Engineer: The target is acyl-CoA thioesterase, and the binder is a 78-residue minibinder.
Target sequence: MTPRQLELPRTRIPDLPLVDFTVQVEVQAMHINEAHHLAFTAIPVMLDQVRKAWFARHGMDEQHLDGAGVIVADLQAQYQSEAHLGETLRVDMMVADVGQRSCQLLYRVAESASGRMVARARTALVFFDYRNKQAVPVPACVLGLLGSTPE
Starting binder sequence: GITLNIYDDGDEIVLEVIIDDPDFITVFIFSGEFDEETGEVTFLYVENDNDIYEIILTIEKDDDGDYVLLAAEAYSLN

Predicted starting complex, target first:
Amino acid sequence: MTPRQLELPRTRIPDLPLVDFTVQVEVQAMHINEAHHLAFTAIPVMLDQVRKAWFARHGMDEQHLDGAGVIVADLQAQYQSEAHLGETLRVDMMVADVGQRSCQLLYRVAESASGRMVARARTALVFFDYRNKQAVPVPACVLGLLGSTPE
Amino acid sequence: GITLNIYDDGDEIVLEVIIDDPDFITVFIFSGEFDEETGEVTFLYVENDNDIYEIILTIEKDDDGDYVLLAAEAYSLN
Repeated sequence: MTPRQLELPRTRIPDLPLVDFTVQVEVQAMHINEAHHLAFTAIPVMLDQVRKAWFARHGMDEQHLDGAGVIVADLQAQYQSEAHLGETLRVDMMVADVGQRSCQLLYRVAESASGRMVARARTALVFFDYRNKQAVPVPACVLGLLGSTPE
Repeated sequence: GITLNIYDDGDEIVLEVIIDDPDFITVFIFSGEFDEETGEVTFLYVENDNDIYEIILTIEKDDDGDYVLLAAEAYSLN
């Protein structure tokens, strides 16, 4: 059996054509590394926070979606500038590329007062049935949230 | 430049792929549970058109305690 190789994309994460959800997050000491700059790990933490808030705004818990839950598969972040303690970041999110058992989330992170681009990001979500340990179709409750026309 | 960092965060094995391009730094982050009997960790990756892949790394600790990559294979879940 010949192993397959995946090539990770090196192209720029696209700007968001639409914004489905926005949160403002203050840069705090826990987000700052020893060099007094935003740590690489701070962006994933902020994105996790934004995604959970988006589900919660609609009365949903991402781990209890009609018997399924969300697994965050891959995360891609592209950093363009630094953020500093005390700055407020605007994190915009949209849902993209809805598949059978997954979807993509796109994010834009910018300094709120100036609009300075800090980072762009993408996460892939896989919907998972933990009881049966398998990926499942996107739950109907999530499809309704995504603005799919349920005609 | 491309840098690979593989480490145990206390719960899972994390793979960071850092791509240092002139205009921006790109970081891919994967995490998954380590199987000590096989030396394997499995990550999920969703490609274009939402195809789901399992990426299976075979890793081991070197004499300094750092993880080194022995093999990487990808399989579609479709």
Both the complexes and the binding outcomes discussed here are computed from models, not measured. The starting design is the first reference. What does I25L + Y45K + E73D do, with edits in binder strands 3, 4 and 6?

Analyst: This variant is predicted to bind about as well as the reference, which stays as it was. L25 newly packs against the target's F40 and keeps the backbone pairing with Y79 that I25 had. K45 loses Y45's contacts with the target's L6 and L8 but stays against D74, while D73 still touches P3, as E73 did. Lysine's positive charge beside the acidic D74 may offset some of the lost packing, though the three edits can't be separated.

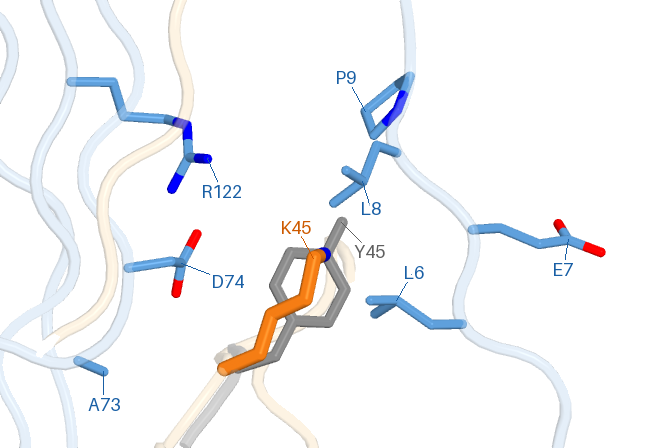
Close-up of Y45K, with the old side chain in gray, the new one in orange and target residues including L6, L8 and D74 in blue. Dashes in these pictures mark polar contacts in a single prediction; only those that persist from model to model count as bonds in the text.

Engineer: Next is S76D alone, near the end of strand 6.

Analyst: It is predicted to bind more tightly, so D76 is carried forward. S76 has no steady contact with the target; D76 comes just within reach of the target's R4. The likely reason is charge, since an acid suits a spot near an arginine, but the modelled contact is slight.

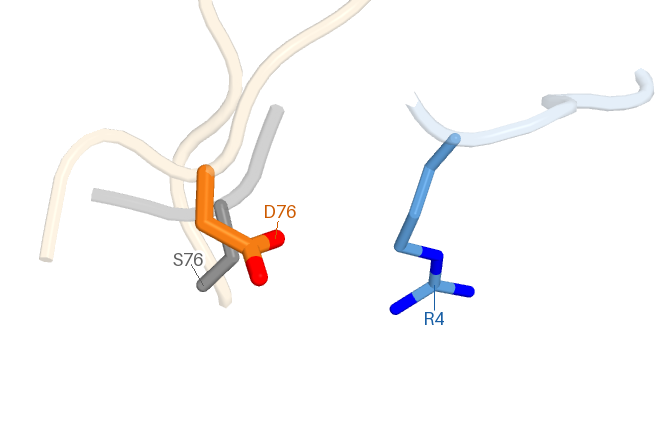
Close-up of S76D beside the target's R4.

Engineer: With D76 in the reference, what about I55F in strand 5?

Analyst: That is a predicted loss, and I55 stays. Both I55 and F55 pack on the target's L6, and the variant even gains a salt bridge between the binder's E47 and the target's R4. The contacts don't explain the weaker prediction; the larger ring may simply fit less well there.

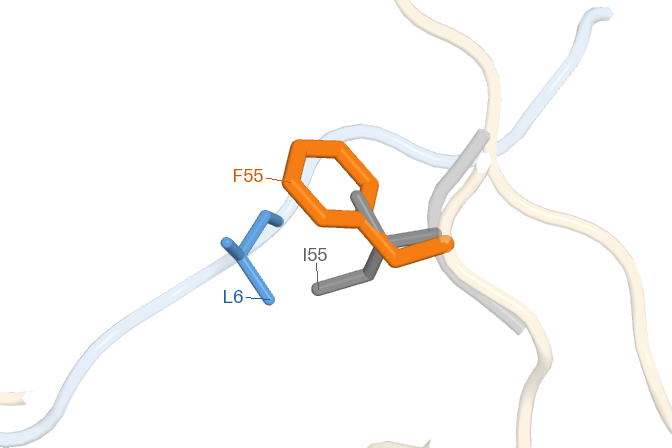
Close-up of I55F beside the target's L6.

Engineer: And D21N, in strand 2?

Analyst: No clear change is predicted, so the reference keeps D21. That aspartate forms a salt bridge with the target's R10, whereas N21, having no charge, only brushes it. The charge pair therefore seems to add little to predicted binding.

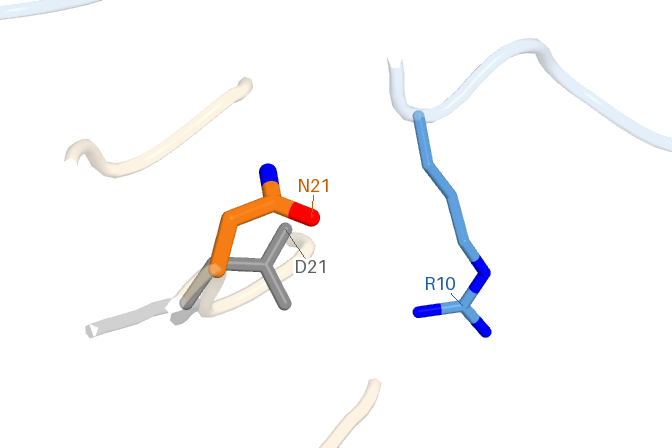
Close-up of D21N beside the target's R10.

Engineer: How does F24M fare, at the start of strand 3?

Analyst: It comes out level with the reference, which is unchanged. F24 and M24 both pack on the target's R12 and Q78. Both side chains are large and nonpolar, which may be all this position needs.

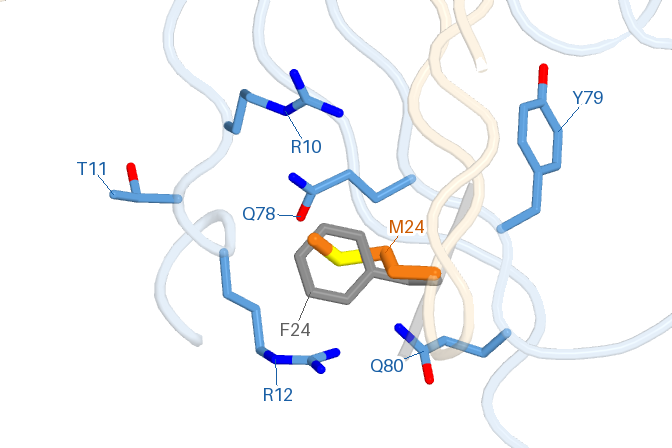
Close-up of F24M, with target residues including R12 and Q78.

Engineer: Now E16A + L57V + D76S, which takes position 76 back to serine.

Analyst: Predicted binding is again about the same, and the reference keeps E16, L57 and D76. A16 loses a faint contact with the target's T41, and S76 loses the faint one with R4. Neither L57 nor V57 has a steady target contact. Elsewhere, the binder's L44 gains backbone pairing with the target's D74, which might offset the losses. This result tempers the case for D76 without overturning it, because three edits changed together.

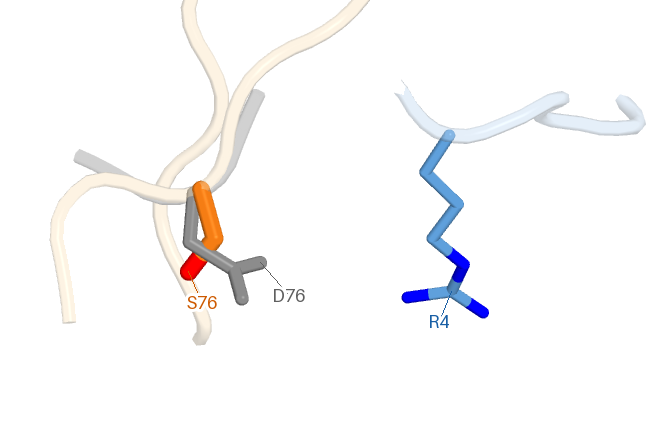
Close-up of D76S beside the target's R4.

Engineer: What about F28Y + G32A + Y75F, two edits in strand 3 and one in strand 6?

Analyst: This variant is predicted to bind more weakly, and none of it is kept. Y28 still packs on the target's L8 and Q76, and its side chain adds hydrogen bonds to Q76 and to the backbone of P9. Position 32 has no steady target contact either way. F75, however, loses Y75's packing on M1, T2 and P3, and the binder's Y53 and A74 both lose L6. Less packing around the target's N-terminal end may explain the loss, but no single edit can be blamed.

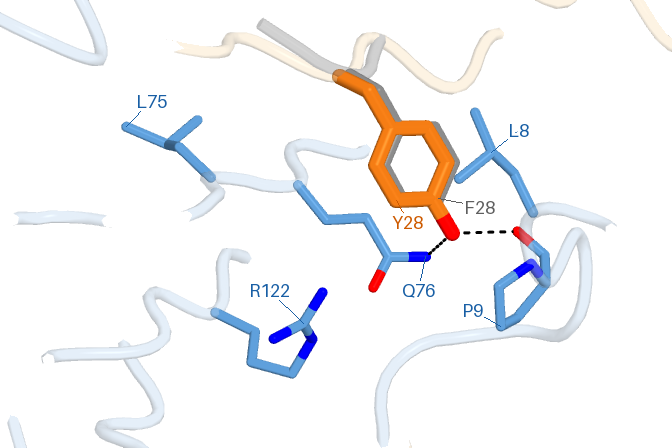
Close-up of F28Y, with target residues including L8, P9 and Q76.

Engineer: Then I29F alone, in the middle of strand 3?

Analyst: A predicted gain, and F29 joins D76 in the reference. I29 packs on the target's P44 and L75; F29 keeps both, adds F40, and retains the backbone pairing with L75. The larger aromatic side chain probably covers more of this nonpolar patch. The binder's I25 now reaches F40 as well.

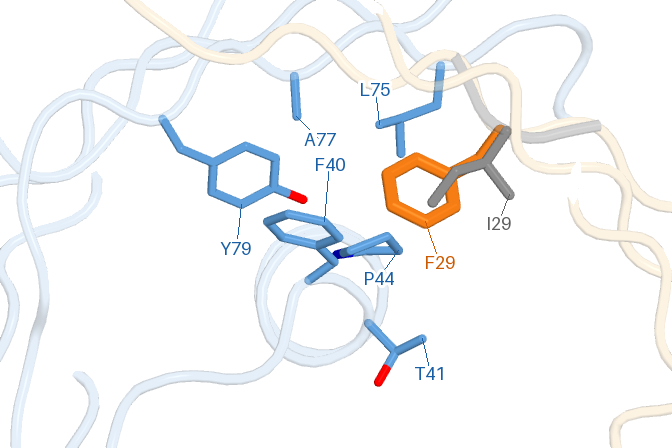
Close-up of I29F, with target residues including F40, P44 and L75.

Engineer: Does a still larger ring help? The variant is F29W + Y75F + D76N.

Analyst: It is predicted to bind more weakly than the reference, which keeps F29, Y75 and D76. W29 holds F29's contacts and adds the target's A77 and Y79, so extra contacts do not bring a gain here. F75 packs on M1, T2 and P3 just as Y75 does. N76 gives up the salt bridge that D76 now makes with R4, which is one plausible cause, although the edits came together.

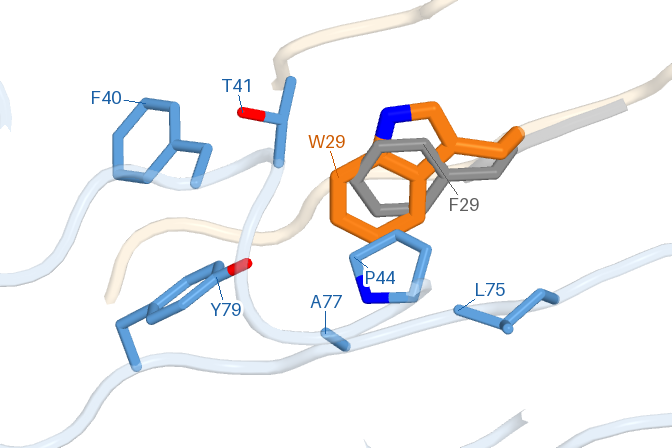
Close-up of F29W, with target residues including F40, L75, A77 and Y79.

Engineer: Going smaller at the same position, what does F29L + I52V + Y53E do? The other two edits are in strand 5.

Analyst: It brings a large predicted loss, so the reference stands. L29 no longer touches the target's F40, though it keeps P44, L75 and the backbone pairing. V52 keeps V126 but loses R101. E53 gains a salt bridge with R4 while losing Y53's packing on L6. One new charge pair apparently doesn't make up for the lost nonpolar contact, but the shares of the three edits are unknown.

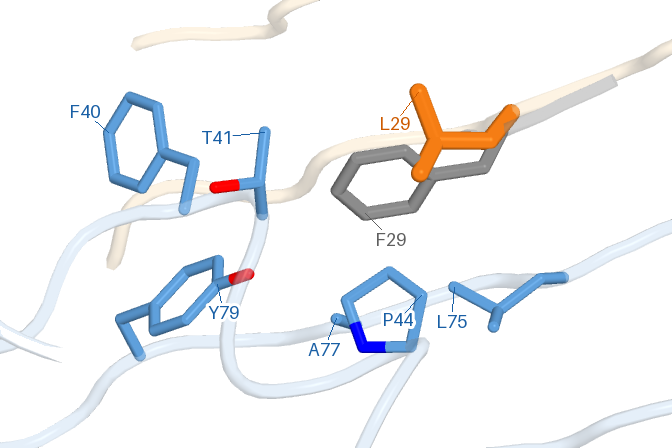
Close-up of F29L, with target residues including F40, P44 and L75.

Engineer: Try I25T, also in strand 3.

Analyst: Predicted binding hardly moves, and I25 stays. T25 loses the packing on the target's F40 but keeps the backbone pairing with Y79. With F29 already against F40, the contact from position 25 may be partly redundant.

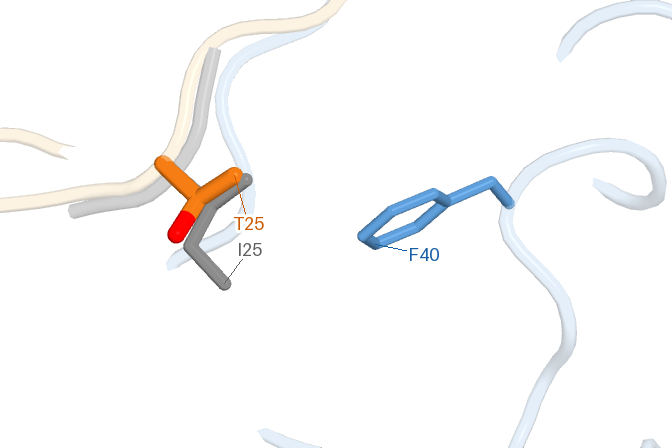
Close-up of I25T beside the target's F40.

Engineer: How about I2V + F28M + L44F, spread over strands 1, 3 and 4?

Analyst: The prediction is weaker binding, and all three edits are dropped. V2 gains a contact with the target's L8 that I2 lacks. M28 loses L8 but keeps P9 and Q76; F44 loses V126 but keeps I71, A73 and the backbone pairing with D74. The binder's D21 also loses its salt bridge with R10, and Y45 loses L8. Thinner nonpolar packing fits the result, without showing which edit matters most.

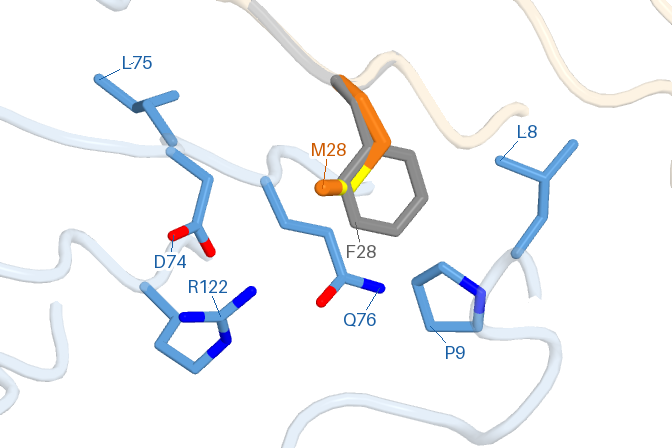
Close-up of F28M, with target residues including L8, P9 and Q76.

Engineer: F24R + F29M + I55A changes three nonpolar positions at once. What happens?

Analyst: Predicted binding becomes far weaker, and the reference is unchanged. R24 trades packing on the target's R12 and Q78 for a position close to R12, where two positive charges should repel. M29 loses F40, and A55 is left with only a trace of contact with L6. A new salt bridge between the binder's E47 and the target's R4 does not rescue the variant. Each edit could plausibly hurt, and they aren't isolated.

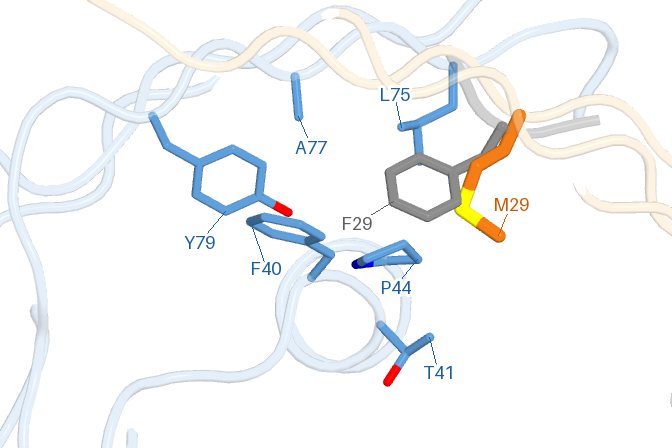
Close-up of F29M, with target residues including F40, P44 and L75.

Engineer: What about D49N, in a loop?

Analyst: It is rated about even with the reference, which keeps D49. That aspartate lies near the target's D97, so like charges face each other; N49 removes the clash but makes no steady contact itself. The repulsion is probably too weak to matter much.

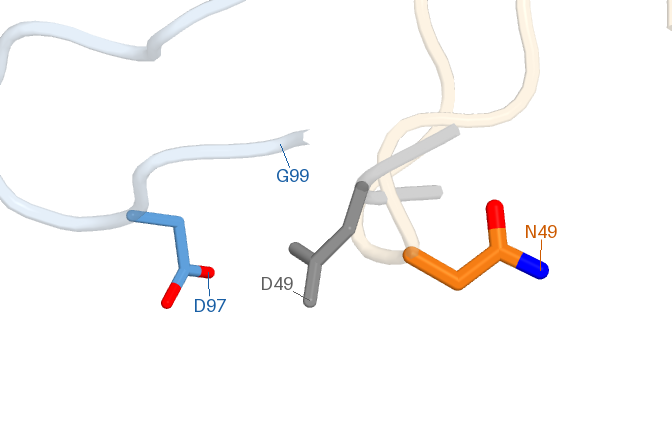
Close-up of D49N, with the target's D97 and G99.

Engineer: Now F28Y by itself.

Analyst: There is no clear predicted change, and F28 remains for now. Y28 keeps the packing on the target's L8, P9 and Q76 and adds side-chain hydrogen bonds to Q76 and to the backbone of P9. These polar contacts may gain little overall because the hydroxyl can also bond with water when unbound.

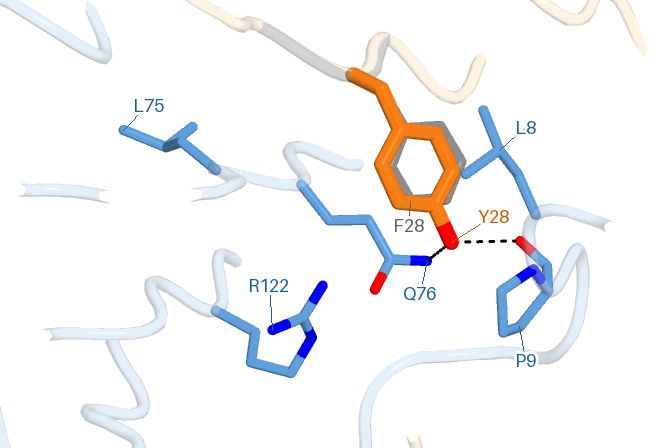
Close-up of F28Y alone, with target residues including L8, P9 and Q76.

Engineer: And E16A by itself, in strand 2?

Analyst: This one also matches the reference, so E16 stays. E16 barely reaches the target's T41, and A16 barely reaches F40. With so little contact on either side, a small effect is unsurprising.

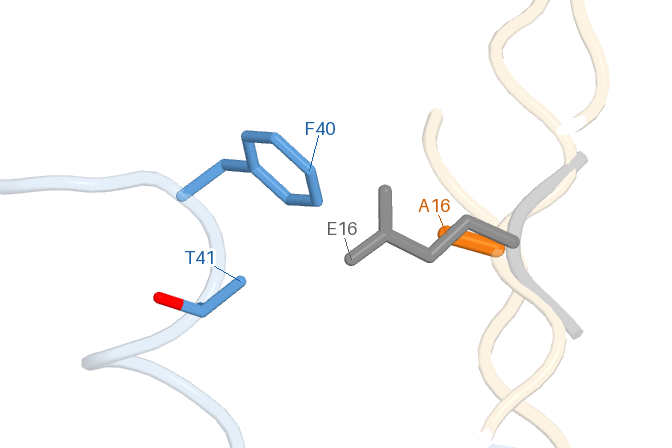
Close-up of E16A, with the target's F40 and T41.

Engineer: I18L is in the same strand. Does it matter?

Analyst: Not noticeably, by prediction, and I18 is retained. Both side chains pack on the target's F40, and they are alike in size and polarity.

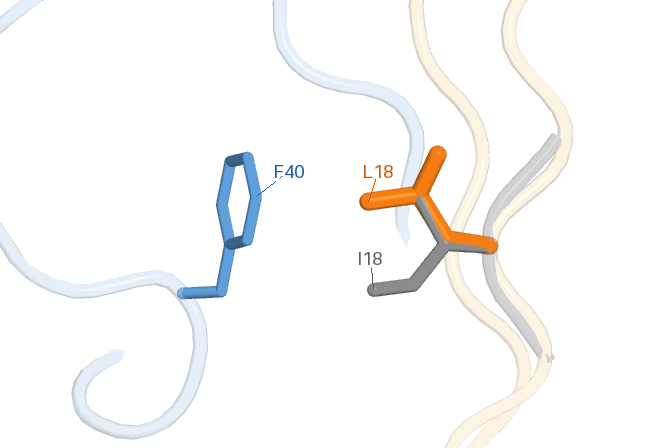
Close-up of I18L beside the target's F40.

Engineer: Next is I18V + F28Y + Y53V.

Analyst: This variant is predicted to bind more tightly, and all three edits enter the reference. V18 still packs on the target's F40. Y28 keeps its nonpolar contacts and adds the hydrogen bonds to Q76 and the backbone of P9. V53 keeps R4 but loses L6. Elsewhere, the binder's E47 forms a salt bridge with R4, a sensible pairing of opposite charges. F28Y alone made no clear difference, so the gain may come from I18V, Y53V or the combination; the contacts don't settle which.

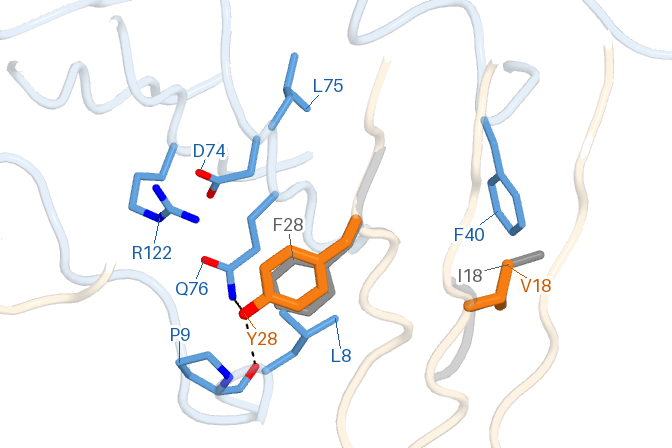
Close-up of I18V and F28Y, with target residues including F40, L8, P9 and Q76.

Engineer: From that reference, what does V46I + Y75E + L77A do?

Analyst: It is a predicted loss, so V46, Y75 and L77 stay. I46 gains the target's A73 and V126 but loses S102, while keeping A124 and its backbone hydrogen bond to D74. E75 keeps M1 but loses T2 and P3, and A77 loses a faint contact with A135. Charged glutamate is a poorer packing partner than tyrosine, which may contribute, but the edits aren't separated.

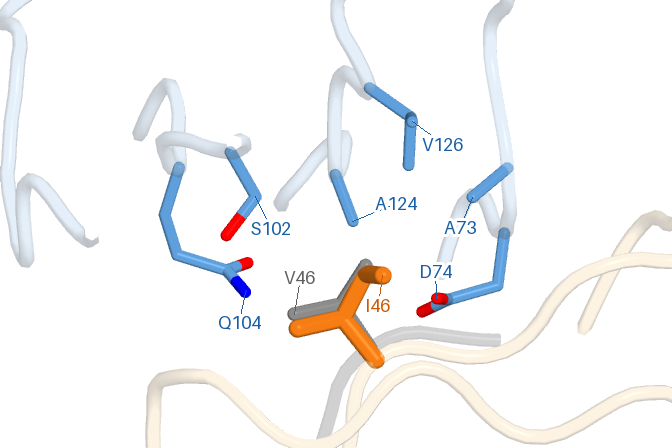
Close-up of V46I, with target residues including A73, S102, A124 and V126.

Engineer: Which design is best overall?

Analyst: The current reference, which carries I18V + F28Y + I29F + Y53V + S76D relative to the start. It is predicted to bind far more tightly than the starting design, though whether it really binds is unknown.
Final binder sequence: GITLNIYDDGDEIVLEVVIDDPDFITVYFFSGEFDEETGEVTFLYVENDNDIVEIILTIEKDDDGDYVLLAAEAYDLN

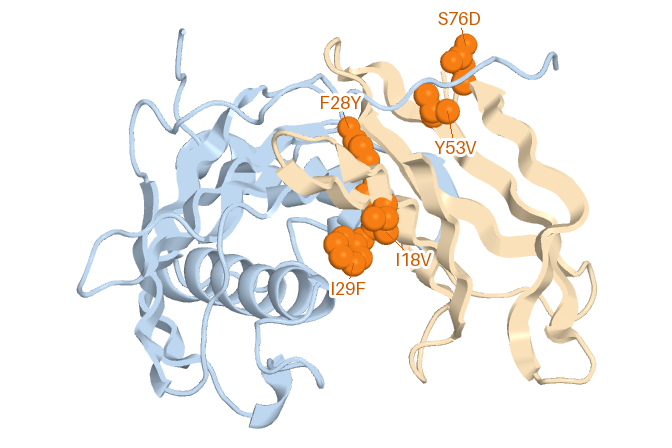
The whole final complex, with the target in pale blue, the binder in pale orange and the side chains that differ from the start as orange spheres.

Engineer: So what does this target want from a binder?

Analyst: The predictions favor a strand laid along the target's L75 to Y79, with backbone pairing from binder positions 25, 27 and 29. Position 29 is the clearest case: phenylalanine beats isoleucine against F40, P44 and L75. Tryptophan, leucine and methionine appear there only in weaker combinations, so their own effects are uncertain.

Around that strand, the predictions favor nonpolar side chains. Position 24 accepts phenylalanine or methionine over the target's R12 and Q78; arginine is best avoided there, on charge grounds, though it was tried only in a group. Position 28 takes phenylalanine or tyrosine against L8, P9 and Q76. Position 55 favors isoleucine over phenylalanine against L6. Leucine at 44, valine at 46 and tyrosine at 75 are the safer choices, since their replacements appear only in losing groups. Positions 18 and 25 look more tolerant.

Near the target's R4, acids at binder positions 47 and 76 make sensible charge partners. S76D is a predicted gain alone, yet its reversal within a group costs nothing clear, so its value is modest or depends on context. An added salt bridge should not be bought with lost nonpolar packing, and a larger side chain or a longer list of contacts does not by itself promise tighter predicted binding.